# Side-chain replacements in an antibody Fv against Prp

The target was the ribosomal processing cysteine protease Prp from Enterococcaceae: MIKAEFFRKEADRIVSFEMSGHADFAESGSDIVCAAASVLAMNVVNSIEELAGYQPIVDIDDGYLFVEILSDLSDKQIEITDILMNSLYIGLRDIEKEYNIYIRVK

The starting antibody Fv, with VH and VL each numbered sequentially, was: VH: QVQLVQSGAEVKKPGASVKVSCKGSGYKNSSLVIHWVRQAPGQRLEWIGEITVNEEITRYNQKFKGRVTLTVDISASTAYMELSSLRSEDTAVYYCARLKSKHKVLDIWGQGTLVTVSS VL: DVVMTQSPLSLPVTPGEPASISCRSSQSVLDDWGNTYPNWYLQKPGQSPQLLIYGISNRFSGVPDRFSGSGSGTDFTLKISRVEAEDVGVYYCMQRLDGLWTFGQGTKVEIK

Every structure and outcome here came from a computer prediction, and none was measured at the bench.

1. The first variant combined VH K102L in CDR-H3 with VL W33D in CDR-L1. The starting design could not be placed reliably on the target, so neither old residue had known contacts. Compared with the running best, here the start, the binder carrying both replacements showed a loss of predicted affinity. Its placement was also uncertain, which left the loss unexplained, and both were dropped.

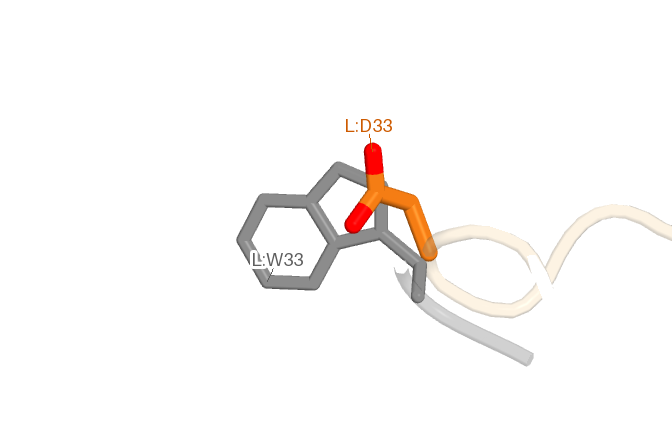
VL W33D is shown with the old binder laid onto the new pose, the old side chain gray and the new one orange, and no target residue (otherwise blue) near enough to draw. Only one of the repeated predictions is pictured each time, with dashes for its possible hydrogen bonds; the discussion ignores those that don't recur across predictions.

2. Next came VH N29I and S30E, which exchanged small polar neighbours in CDR-H1, with no assignable contacts, for a hydrophobic and an acidic residue. The computed result was weaker binding. Again no dependable pose emerged to show which replacement was responsible, and the start remained the running best.

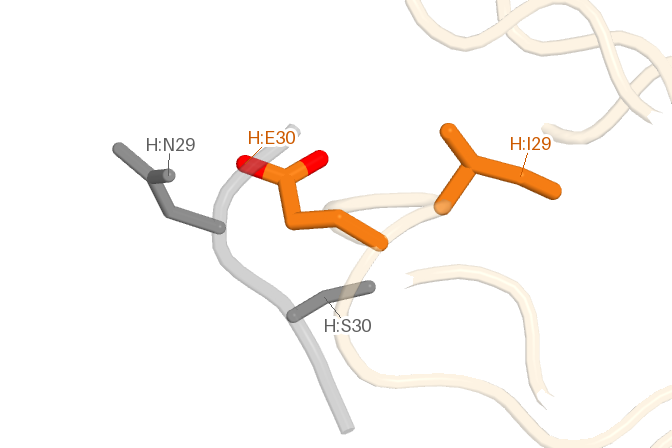
VH N29I and S30E are shown with the old binder laid onto the new pose and no target residue within drawing range.

3. VL W33E replaced the large aromatic Trp33 of CDR-L1, its contacts still unknown, with an acidic side chain. This variant was expected to bind about as well as the running best. VL Glu33 made no lasting contact with the target and was not kept. With the start itself unplaced, the tie said little about what this position needed.

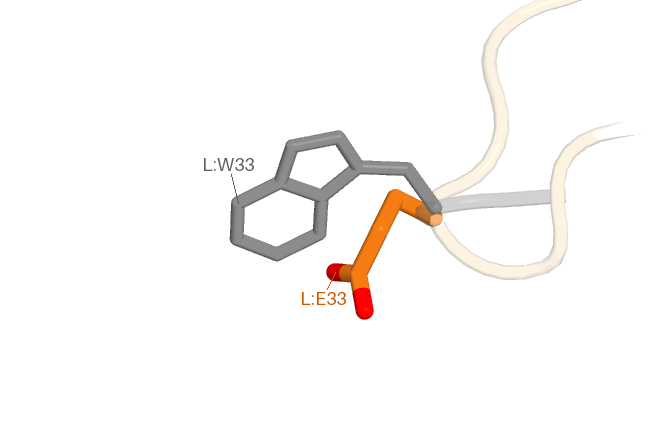
VL W33E is shown with the old binder overlaid on the new pose and no target residue close enough to appear.

4. VH E55I put a branched hydrophobic side chain into CDR-H2 in place of Glu55, for which no partners could be assigned. Introduced into this binder, it was a predicted improvement for binding. The Fv now took a definite pose, with VH Ile55 resting against target Val15 and Glu68. Isoleucine probably suited the valine and the carbon stem of the target glutamate, whose charge could have repelled the old acidic side chain. This variant became the running best.

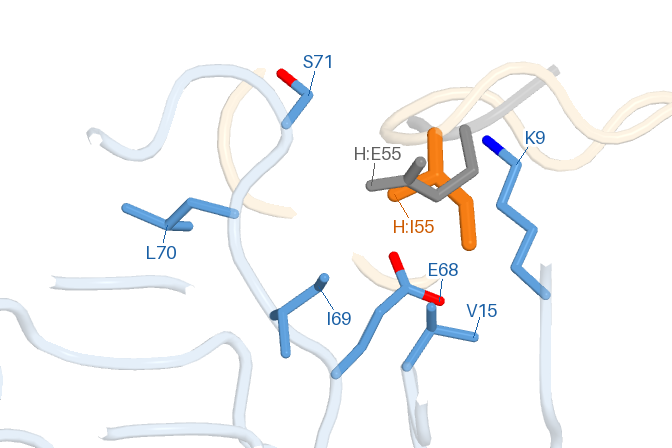
VH E55I is shown with target Lys9, Val15, Glu68, Ile69, Leu70 and Ser71.

5. VH S31Y enlarged Ser31 of CDR-H1, which lay against target Phe66. In the prediction, the binder bearing it fell far short of the running best, and its pose was no longer reliable. A tyrosine beside a phenylalanine can offer aromatic packing, but here there may have been room only for a small side chain. The serine stayed.

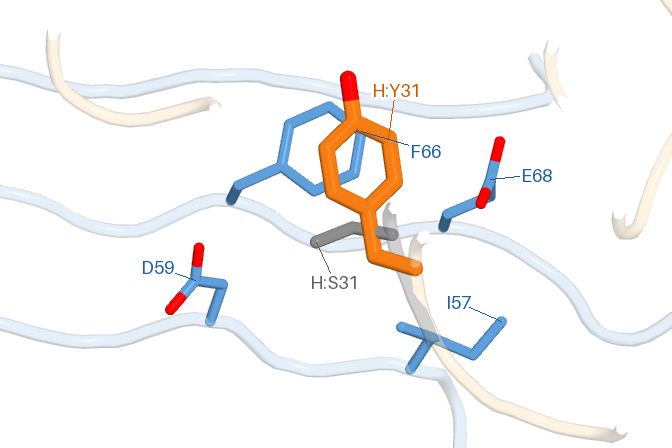
VH S31Y is shown with target Ile57, Asp59, Phe66 and Glu68.

6. In the same loop, VH N29F substituted an aromatic ring for Asn29, which touched target Leu70. The predicted verdict on binding was strongly unfavorable. The variant could not be placed with confidence, so there were no new contacts to examine. Although the neighbouring leucine was hydrophobic, the loop may have needed the size or backbone preferences of asparagine, which was retained.

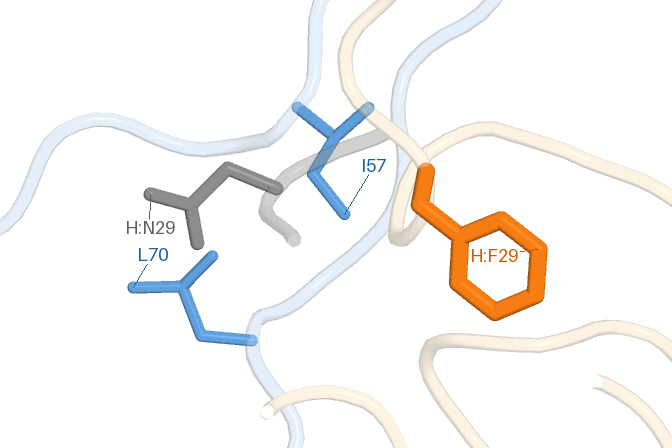
VH N29F is shown with target Ile57 and Leu70, the variant laid onto the earlier design's pose.

7. VH N54F changed Asn54 of CDR-H2, which lay against target Ile57 and hydrogen-bonded to target Glu68 and the backbone of Ile69. Relative to the running best, the binder carrying it showed a large loss of predicted affinity. No trustworthy pose remained. A phenyl ring cannot make the hydrogen bonds of an amide, and those bonds had probably helped to position the loop. The replacement was discarded.

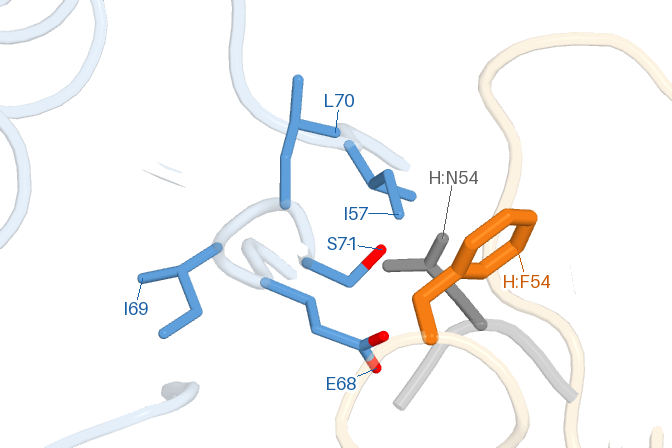
VH N54F is shown with target Ile57, Glu68, Ile69, Leu70 and Ser71.

8. VH S30F in CDR-H1 was paired with VL N35Y in CDR-L1. VH Ser30 only grazed target Ile57 and Glu68, while VL Asn35 hydrogen-bonded to target Lys3. Weaker binding was computed for the pair, and the pose became uncertain. Either ring might have crowded the interface, or the bond to the lysine might have been lost, but the effects could not be separated. Neither replacement went forward.

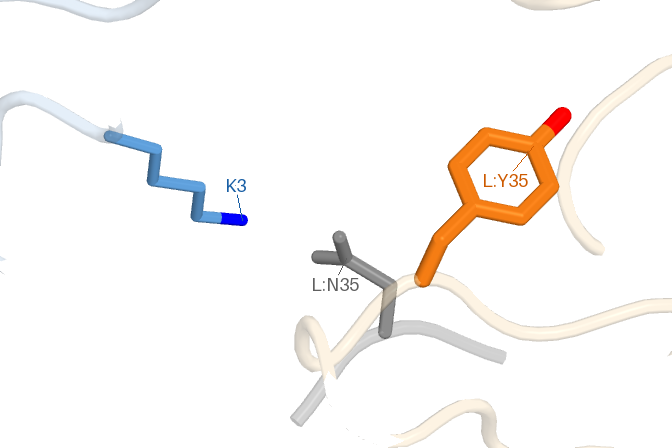
VL N35Y is shown with target Lys3.

9. VH S101R placed a long, positively charged side chain in CDR-H3, where Ser101 had only brushed target Glu18, Asp59 and Tyr64. The variant was expected to bind far more strongly than the running best. VH Arg101 lay against target Tyr64 and Phe66. It presumably reached an aromatic surface that serine was too short to cover, and its charge may have suited the nearby target Asp59 and Glu68, although no salt bridge appeared. It joined VH E55I in the running best.

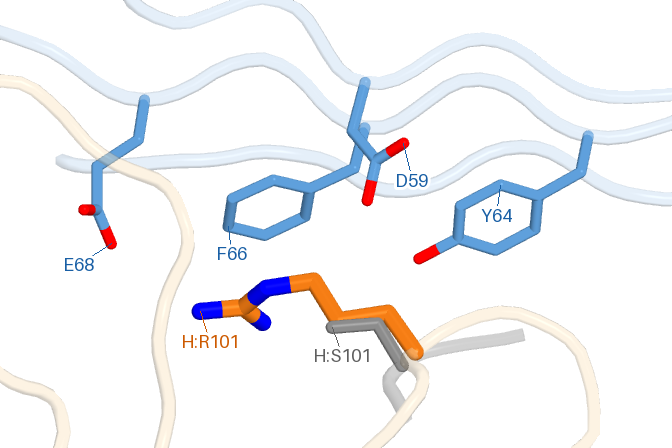
VH S101R is shown with target Asp59, Tyr64, Phe66 and Glu68.

10. VH R101L then exchanged that arginine, with its contacts to target Tyr64 and Phe66, for a shorter, uncharged residue. In this binder it was a predicted setback for binding. VH Leu101 touched the same rings, and VL Asp32 even gained a backbone hydrogen bond to target Arg104, so the contacts alone did not explain the loss. The comparison suggested that arginine's charge or reach added something beyond hydrophobic packing. The arginine was kept.

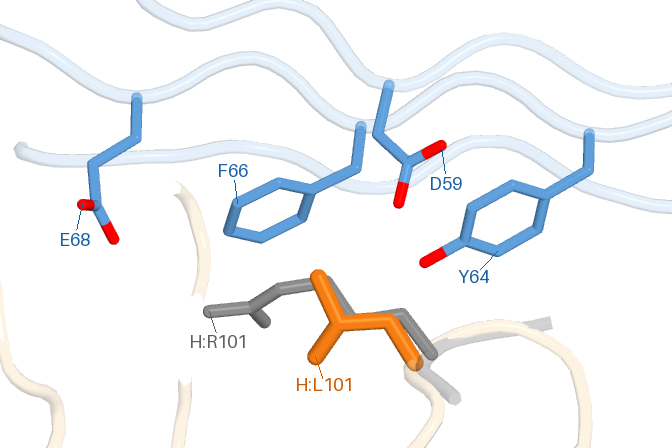
VH R101L is shown with target Asp59, Tyr64, Phe66 and Glu68.

11. VL N35D and P38L came together in CDR-L1. VL Asn35 hydrogen-bonded to target Lys3, whereas VL Pro38 had no persistent target contact. The binder bearing both was predicted to outperform the running best. VL Asp35 formed a salt bridge with target Lys3, and VL Tyr37 gained a hydrogen bond to the same lysine. VL Asp32 traded its salt bridge with target Lys106 for a backbone hydrogen bond. The new charge pairing was a plausible cause, but VL Leu38, despite making no lasting contact, might have reshaped the loop. Both replacements were carried forward.

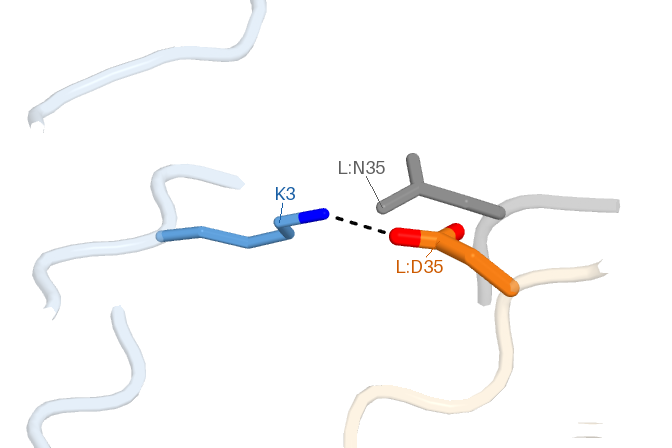
VL N35D is shown with target Lys3.

12. VH N54F was tried again on this running best. VH Asn54 still engaged target Ile57, Glu68 and Ile69, and now also made a backbone hydrogen bond to target Ser71. The computed verdict on binding was strongly unfavorable. This time a pose was available, in which VH Phe54 touched target Ile57 and Leu70 but made none of the old hydrogen bonds. VH Asn29 lost its contact with target Leu70, and VL Tyr37 its bond to target Lys3. A new backbone hydrogen bond from VH Ile55 to target Lys9 and a salt bridge from VH Arg101 to target Glu68 apparently could not compensate. The asparagine stayed.

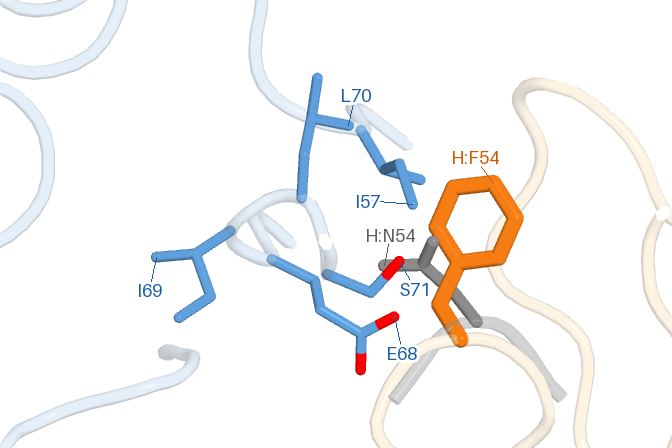
VH N54F is shown among target Ile57, Glu68, Ile69, Leu70 and Ser71.

13. VH R101Y and VL W33Y put tyrosines into CDR-H3 and CDR-L1. At this stage VH Arg101 touched target Phe66, and VL Trp33 spread across target Lys3, Ala4, Glu5, Arg104 and Lys106. Against the running best, the binder carrying both showed a large drop in modelled affinity. VH Tyr101 still met target Phe66. VL Tyr33 kept the contacts with the basic residues and hydrogen-bonded to the backbone of target Ala4, but no longer reached target Glu5. Losing the arginine's charge, the broader tryptophan ring or both may have outweighed the polar contacts gained elsewhere. Neither tyrosine was kept.

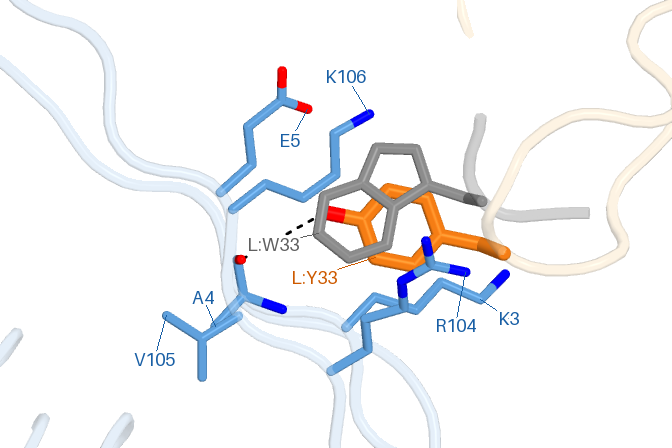
VL W33Y is shown with target Lys3, Ala4, Glu5, Arg104, Val105 and Lys106.

14. VH N29I and N54I replaced the CDR-H1 asparagine that touched target Leu70 and the CDR-H2 asparagine that engaged target Ile57, Glu68, Ile69 and Ser71. The computation gave much weaker binding. VH Ile29 made no stable contact. VH Ile54 lay against target Glu68 and Leu70 and kept the backbone bond to target Ser71, but the side-chain hydrogen bonds were gone. VH Ser31, VH Ile55 and VL Tyr37 also lost contacts, although VH Arg101 gained a salt bridge to target Asp59. As with the phenylalanine variants, either asparagine may have been needed to seat the loops, and both were retained.

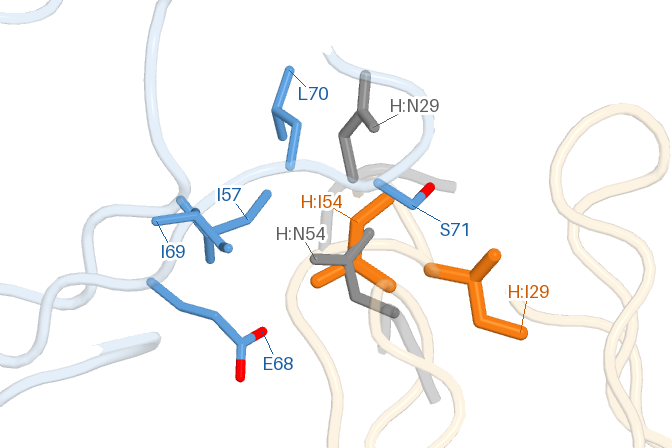
VH N54I and N29I are shown with target Ile57, Glu68, Ile69, Leu70 and Ser71.

15. VH N29M was combined with VL W33L, altering the CDR-H1 contact with target Leu70 and the CDR-L1 ring that covered target Lys3 through Glu5, Arg104 and Lys106. This variant was expected to bind more weakly than the running best. VH Met29 found no steady partner. VL Leu33 touched the basic residues and made a backbone hydrogen bond to target Lys3, but left target Ala4 and Glu5 uncovered. VL Asp32 regained its salt bridge to target Lys106, while VH Ser31 and VL Tyr37 lost their contacts. Reduced packing at either replaced position could have contributed, and the pair was dropped.

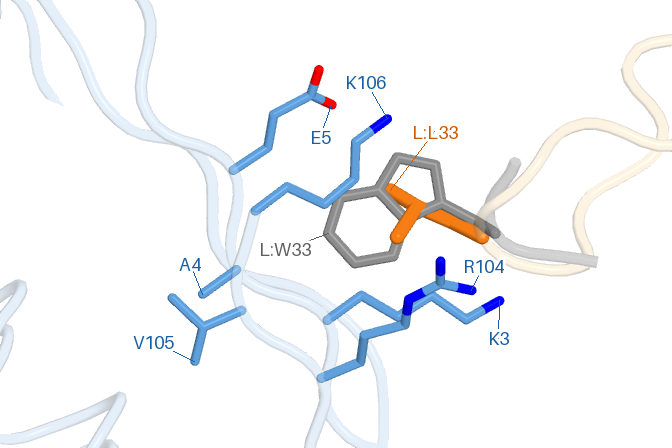
VL W33L is shown with target Lys3, Ala4, Glu5, Arg104, Val105 and Lys106.

The best design overall was variant 11, carrying VH E55I and S101R with VL N35D and P38L. It had a confidently modelled interface and was predicted to bind far better than the start: VH: QVQLVQSGAEVKKPGASVKVSCKGSGYKNSSLVIHWVRQAPGQRLEWIGEITVNIEITRYNQKFKGRVTLTVDISASTAYMELSSLRSEDTAVYYCARLKRKHKVLDIWGQGTLVTVSS VL: DVVMTQSPLSLPVTPGEPASISCRSSQSVLDDWGDTYLNWYLQKPGQSPQLLIYGISNRFSGVPDRFSGSGSGTDFTLKISRVEAEDVGVYYCMQRLDGLWTFGQGTKVEIK

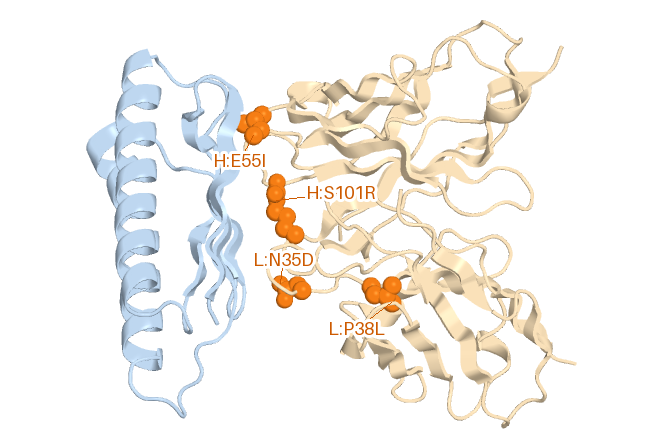
The whole final complex is shown with the target pale blue, the binder pale orange and the side chains that differ from the start as orange spheres.

For this target, the predictions favored a hydrophobic isoleucine at VH 55, against target Val15 and Glu68, beside a hydrogen-bonding asparagine at VH 54. In CDR-H1 they favored compact polar residues, with VH Asn29 at target Leu70 and VH Ser31 at target Phe66. In CDR-H3 they favored the long, basic VH Arg101, also over target Phe66. VH Lys102 and Lys104 added salt bridges to target Asp61 and Glu18, respectively, although neither was tested alone.

Facing the target's basic patch of Lys3, Arg104 and Lys106, the favored design offered the broad ring of VL Trp33. The acidic VL Asp35 and the hydrogen-bonding VL Tyr37 met target Lys3, and VL Asp32 made a backbone hydrogen bond to target Lys106. These preferences were less certain, because the gains and losses there came from paired replacements.

The predictions argued against glutamate at VH 55, aromatic bulk at VH 29 or 31, and serine or leucine in place of arginine at VH 101. Most consistently, they argued against giving up the hydrogen bonds of VH Asn54 for hydrophobic contact.